# A nanobody against muconolactone Delta-isomerase, mutation by mutation

The target is muconolactone Delta-isomerase from Actinomycetota: MEFLVRTENTLPPDTPDDVRESLRKGERERAMQLRESGILKRLWRVPGRNATIGLYEAADPAELHDALVSLPMWKWMDITVEALATHPQEKAP

The starting binder is a 121-residue nanobody: EVKLVESGGGLVQPGGSLRLSCAASGRLDDVDFMGWYRQTPGKQRDLVAGILESGSEIYGDSVKGRFTISRDNTKNTVYLQMNSLKPEDTAVYYCAAFAIDLERGRVDSYWGQGTQVTVSS

The two are predicted to dock like this:
Amino acid sequence: MEFLVRTENTLPPDTPDDVRESLRKGERERAMQLRESGILKRLWRVPGRNATIGLYEAADPAELHDALVSLPMWKWMDITVEALATHPQEKAP
Amino acid sequence: EVKLVESGGGLVQPGGSLRLSCAASGRLDDVDFMGWYRQTPGKQRDLVAGILESGSEIYGDSVKGRFTISRDNTKNTVYLQMNSLKPEDTAVYYCAAFAIDLERGRVDSYWGQGTQVTVSS
């Protein structure tokens, strides 16, 4: 199943730079593992916002949830999920 | 309120090793980051090493490969193993913990009183 996941960072403005950098490093490392396993397919930056859209492929919503909560910044993310299905017009003619 | 207590500092010769400990008294369930900072007179505190709740580690450039941070969650304690010590590592070492409070939109900071590390012949 494919999911479009929008994440927005809600870390407080007074978060120390060292803590923020540690979180970003851990986030990057975990995201790389998710790419290697085939769960994380693609990421986009949302212009004008501290937000990311990701294309995820997971067996079910529970596997997607486990992947999202494994991200170091998960506790400070505002997350929306849209489950996708193949549109009839995307099938072969 | 969380109180942090450092121990393990002292005088050591160049090339020697020390292990710093930081024990927390009180609740640290909400702590998102623990770490070690150091300060020489007249300078600001610099990050030495830090560890997230997730286990991810960060090190200052001058200590990479020589220092290792670790955490014992059963004792609510963080350690700094310092190997191959140099005179430049002489400083007061402070334990710090940060808790990110999303509801209040701020970060709570906890600091120890410091332990002196002196590297000299």

The site centers on a target helix running through Asp18, Val19, Ser22, Leu23, Lys25 and Glu29. Beside it lie the target's loop from Thr10 to Pro16 and another loop carrying Pro72, Lys75 and Trp76. The nanobody's CDR1 and CDR2 span the helix and the Lys75 loop, while CDR3 reaches across both loops. Numbering is sequential along each chain and follows no antibody scheme.

Every structure and binding outcome here is computed rather than measured. Each variant is built on the baseline, the best design so far, and compared with it.

## CDR1 against the helix

Predicted affinity following F33A turns out lower. The binder's Phe33 rests against target Val19 and Ser22, and with alanine there, no reliable binding pose emerges. A methyl group probably cannot cover the helix surface that the ring does.

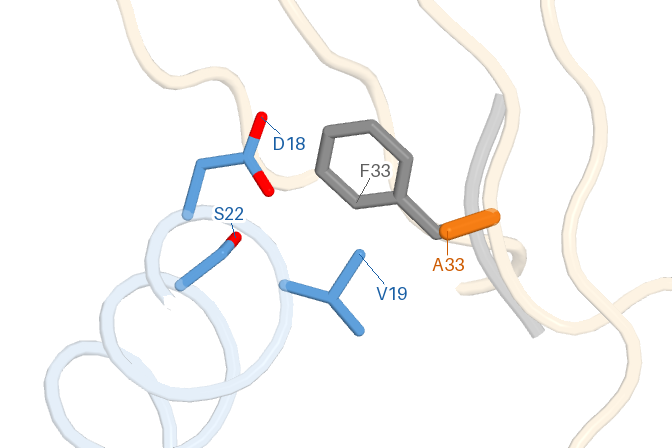
F33A beside target Asp18, Val19 and Ser22, with the old side chain gray, the new one orange and target residues blue. Here and below, any dashes link polar atoms that lie close in one sampled model; only those that persist from model to model count as bonds in the text.

## CDR3 and the target loops

The D101S/L102P variant is predicted to bind more tightly than the baseline, and replaces it. Binder position 101 only grazes the target before and after, while Pro102 keeps the leucine's contact with target Trp76 and gives up Thr10. Nearby, binder Ile100 gains a backbone hydrogen bond to Trp76, although some helix contacts lapse, including the hydrogen bond from binder Tyr37 to Asp18. Proline may stiffen CDR3 in a useful shape, but neither mutation is tested alone.

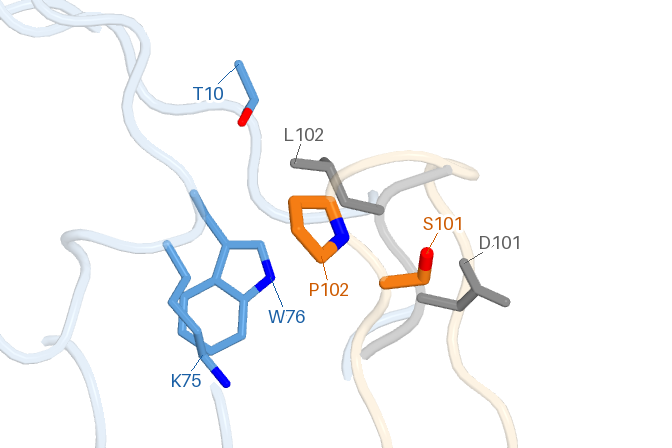
L102P and D101S with target Thr10, Lys75 and Trp76.

For modelled binding, G105K is essentially inconsequential. Glycine and lysine both skim target Pro12 and Asp14, and the added charge forms no salt bridge. The baseline keeps its glycine.

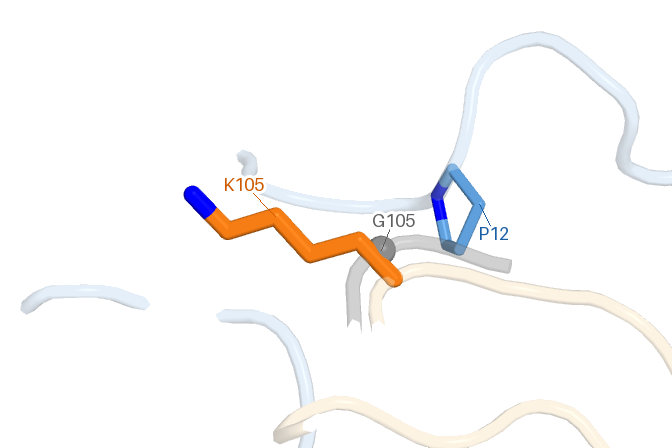
G105K next to target Pro12.

## Around target Lys75 and Trp76

With D32G/I100L/G105S/R106G, computed affinity falls sharply. In the baseline, binder Asp32 forms a salt bridge with target Lys75 and leans on Trp76, while binder Ile100 fits against Pro12 and Trp76. Positions 105 and 106 hardly reach the target. The variant cannot be placed reliably, so the lost charge at 32 and the altered branching at 100 are only suspects.

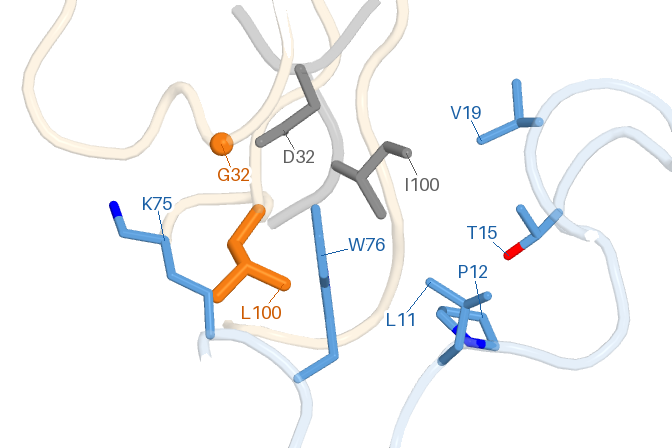
I100L and D32G among target residues including Pro12, Lys75 and Trp76.

Carrying D32L/L52I/E53D/I100V, the nanobody is expected to be a weaker binder than the baseline. Of the binder's acidic partners for target Lys75, Asp32 is removed and Glu53 shortened. The other mutations reshape Leu52, which lies on target Ser22 and Leu23, and trim Ile100. No dependable pose results, and the blame cannot be divided.

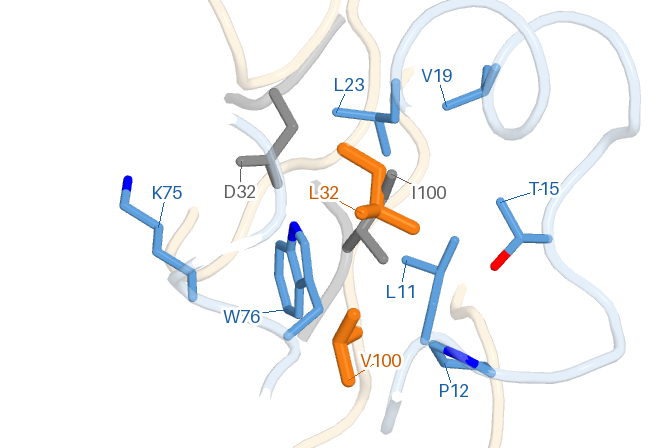
I100V and D32L near target Pro12, Leu23, Lys75 and Trp76.

The binder bearing D32M/F98M/R106Y/V107Y is predicted to engage the target far less tightly than the baseline does. Besides Asp32 and the peripheral Arg106, it replaces Phe98, which covers target Pro16 and Val19, and Val107, which nestles against target Asp14 and Thr15 with a backbone hydrogen bond to Asp14. Tyrosine may be too bulky for the valine's place, though there is no trustworthy pose to confirm it.

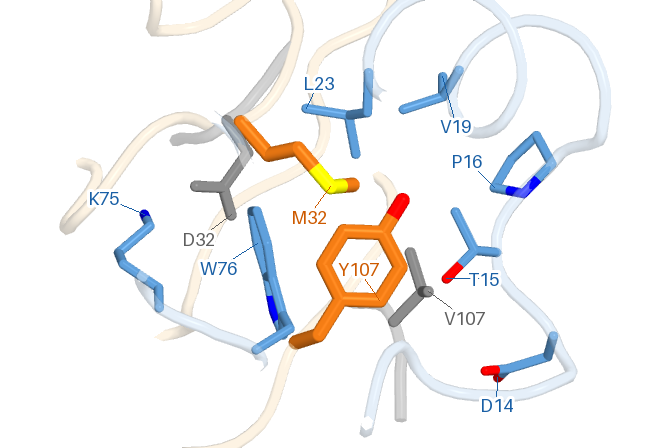
V107Y and D32M, laid onto the earlier design's pose, with target Asp14, Thr15, Lys75 and Trp76.

Computed affinity after D32E/F33Y/S101H/G105S comes out lower. Binder positions 101 and 105 have only glancing contacts to lose, whereas Asp32 pairs with target Lys75 and Phe33 meets Val19. Both CDR1 mutations keep the general chemistry but add length, which might disturb a close fit. The pose is again uncertain, and the baseline stands.

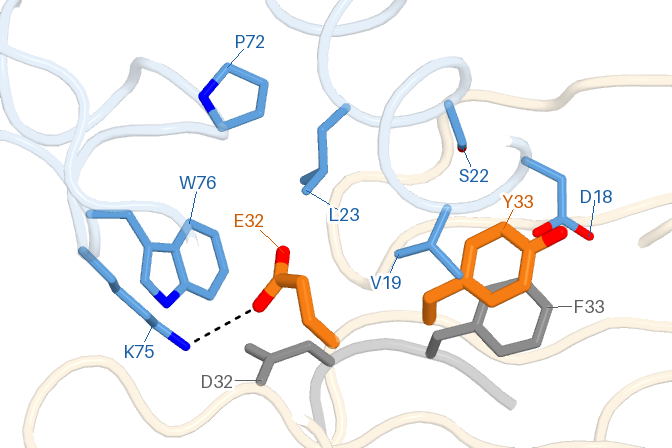
D32E and F33Y with target Val19, Ser22, Lys75 and Trp76.

## CDR2 and CDR3 along the helix

The I58T variant binds more tightly than the baseline in the prediction, and is carried forward. Binder Ile58 lies against target Asp18 and Ser22, polar company for a hydrocarbon. Threonine instead hydrogen-bonds to Ser22, while binder Ser56 gains a hydrogen bond to target Glu29 and binder Glu57 a backbone one to Lys25. The smaller, polar residue seems to let CDR2 settle onto the helix, outweighing the loss of binder Val107's bond to Asp14.

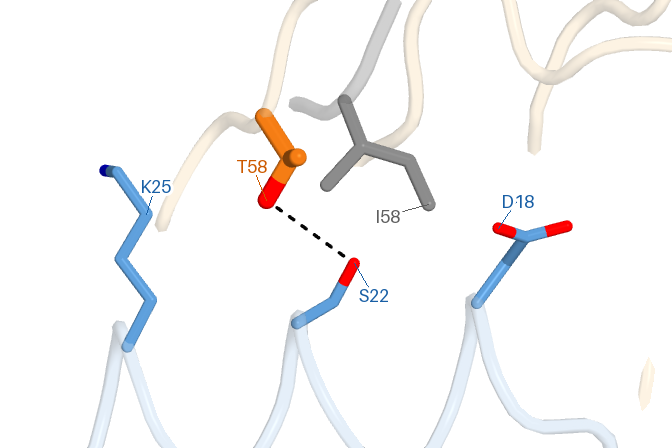
I58T beside target Asp18, Ser22 and Lys25.

For predicted binding, E53R/F98Y/G105K/S109G is beneficial, and all four mutations join the baseline. Binder Tyr98 covers target Pro16 and Val19 as phenylalanine does, Lys105 only brushes Pro12, and position 109 has no lasting contact either way. Arg53 gives up the salt bridge to target Lys75, so that pairing appears dispensable. Elsewhere, binder Tyr37 regains its hydrogen bond to Asp18 and Val107 picks up Pro12. The benefit may be indirect, and no single mutation can claim it.

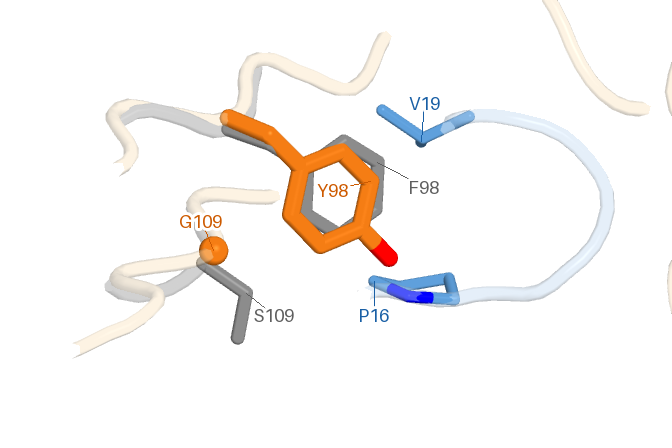
F98Y and S109G with target Pro16 and Val19.

With E57L, modelled affinity stays about where it is. Binder position 57 holds target Lys25 through a backbone hydrogen bond, which leucine makes just as glutamate does. Glu57 stays.

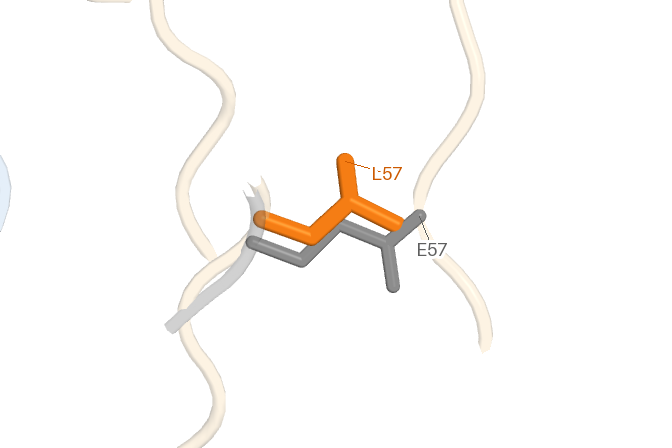
E57L, with no target residue close enough to be drawn.

## The CDR1 edge

Carrying D30Y/D32M, the nanobody is probably a weaker binder than the baseline, going by the prediction. Binder position 30 trades a faint touch on target Lys75 for one on Trp76. Met32 lies against Leu23 and Trp76 but cannot form the salt bridge to Lys75, and binder Pro102 also loses that lysine. New contacts, including a backbone hydrogen bond from binder Asp29 to Lys75, do not compensate, which suggests that the charge pair is worth more than the added packing.

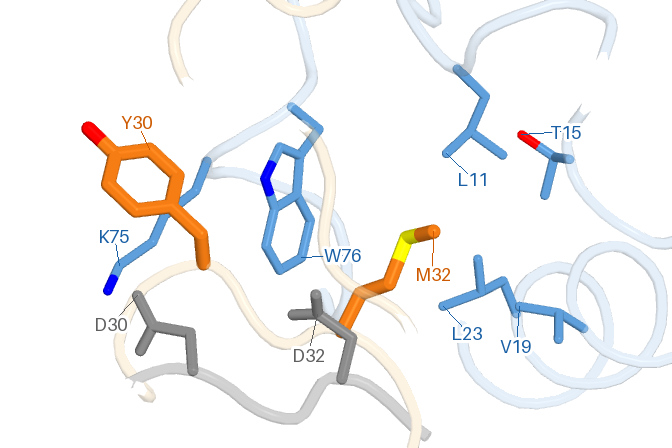
D32M and D30Y near target Leu23, Lys75 and Trp76.

## Between target Pro12 and the helix

The binder bearing R106G is expected to engage the target about as tightly as the baseline does, and is not adopted. Arginine only skims target Pro12, and glycine only skims Pro12 and Asp14. This hints that the large predicted loss with D32G/I100L/G105S/R106G comes from its other mutations.

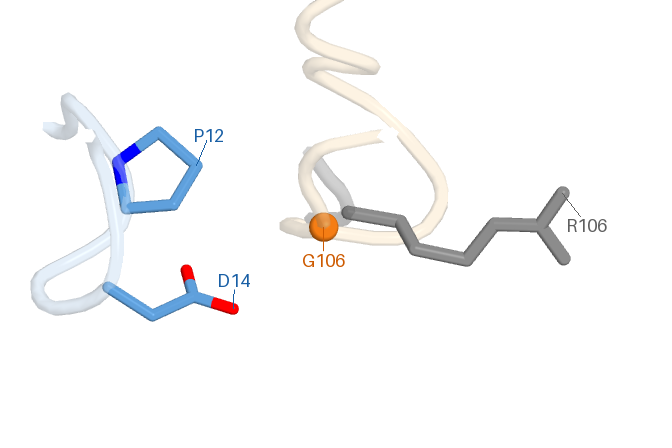
R106G beside target Pro12 and Asp14.

Predicted affinity following T58Y turns out lower. The ring lies against target Ser22 and Lys25, but threonine's hydrogen bond to Ser22 is gone. With both isoleucine and tyrosine faring worse, the position seems to suit a hydroxyl on a short side chain.

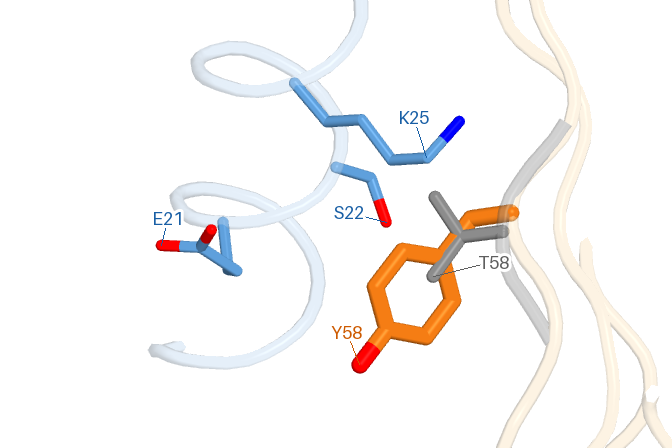
T58Y with target Glu21, Ser22 and Lys25.

The L52I/S54R/Y98R/R106H variant is modelled as binding far less tightly than the baseline. The pose shifts: binder position 52 leaves target Ser22 and Leu23, and positions 54 and 106 lose their faint contacts. Arg98 abandons Pro16 and Val19 and merely grazes Thr10 and the target stretch from Lys75 to Asp78. A charge aimed at that nonpolar patch is a plausible cause, though it is not tested alone.

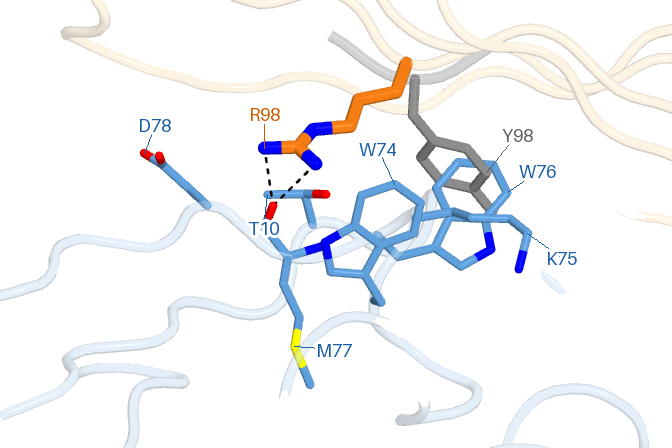
Y98R, with the old binder laid onto the new pose, near target Thr10 and Trp74 through Asp78.

## The CDR3 tip and the CDR2 backbone

For computed binding, R104T is beneficial, and it enters the baseline. Neither arginine nor threonine holds a steady contact with the target, but the neighboring Lys105 now hydrogen-bonds to target Thr10 and presses on Pro12. Binder Tyr37 lets go of Asp18, and Pro102 of Trp76. Removing a long, positive neighbor may help the CDR3 tip bring its lysine into place.

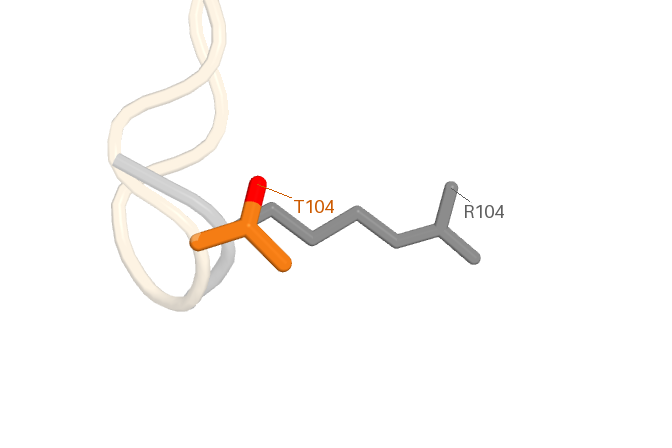
R104T, with no target residue near enough to show.

With E57T/Y98F/P102L/K105G, predicted affinity falls steeply. Binder Thr57 keeps the backbone bond to target Lys25, and Phe98 still covers Pro16 and Val19. The larger changes are at the tip, where position 102 moves from target Lys75 to Trp76, and Gly105 loses the Thr10 hydrogen bond and most of the contact with Pro12. These are the likelier causes. Three of the mutations restore starting residues, and Lys105, neutral when first tried, may matter in its new surroundings.

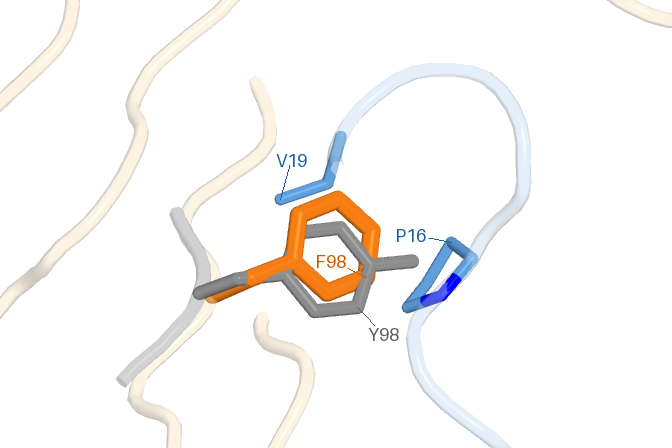
Y98F against target Pro16 and Val19.

Carrying E57D, the nanobody is expected to bind much as the baseline does. The backbone hydrogen bond to target Lys25 survives, as it does with leucine and threonine, so the side chain seems to matter little. The baseline is unchanged.

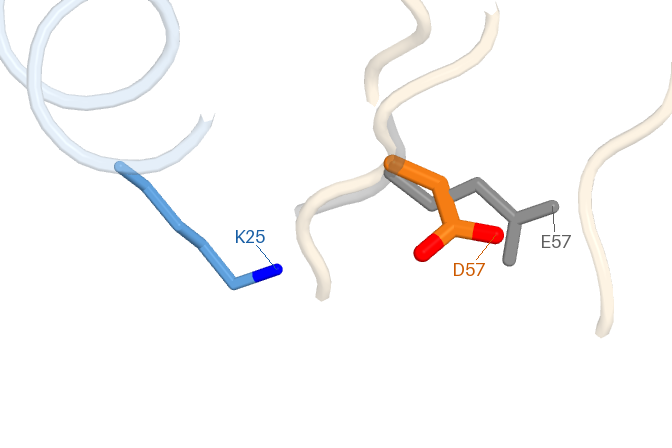
E57D beside target Lys25.

## The interface as a whole

The best design carries E53R/I58T/F98Y/D101S/L102P/R104T/G105K/S109G. It is predicted to bind far better than the starting nanobody, and its interface is modelled with confidence.

Its sequence is: EVKLVESGGGLVQPGGSLRLSCAASGRLDDVDFMGWYRQTPGKQRDLVAGILRSGSETYGDSVKGRFTISRDNTKNTVYLQMNSLKPEDTAVYYCAAYAISPETKRVDGYWGQGTQVTVSS

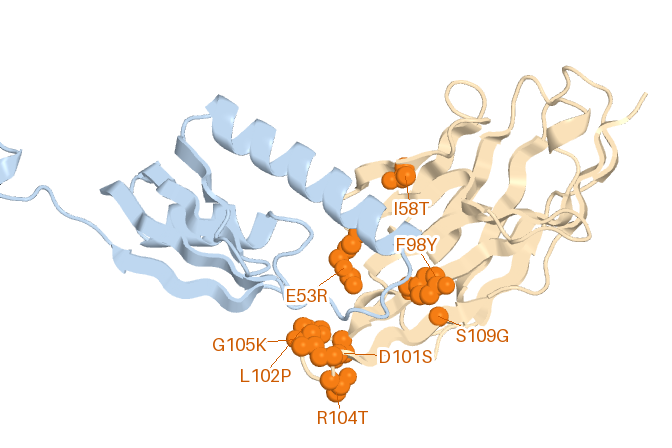
The final complex, with the target pale blue, the binder pale orange and side chains that differ from the start as orange spheres.

Along the target helix, the predictions favor nonpolar cover edged with small hydrogen-bonding residues. Binder Phe33, Leu52 and an aromatic ring at 98 cover target Pro16, Val19, Ser22 and Leu23, while binder Thr58 and Ser56 bond to Ser22 and Glu29.

At the target loops, they favor binder Asp32 opposite Lys75 and binder Ile100 against Leu11, Pro12 and Trp76. Every variant replacing either fares worse, though always alongside other mutations. The preferred CDR3 also has Pro102 on target Lys75, Thr104 beside a Lys105 that reaches Thr10, and a compact Val107 on Pro12, Asp14 and Thr15.

Binder positions 57 and 106 look tolerant, and 53 accepts arginine despite the like charge of target Lys75 nearby. The predictions argue against shrinking Phe33 to alanine or putting bulk at 58 and, less directly, against losing Asp32, placing a charge at 98 or enlarging Val107.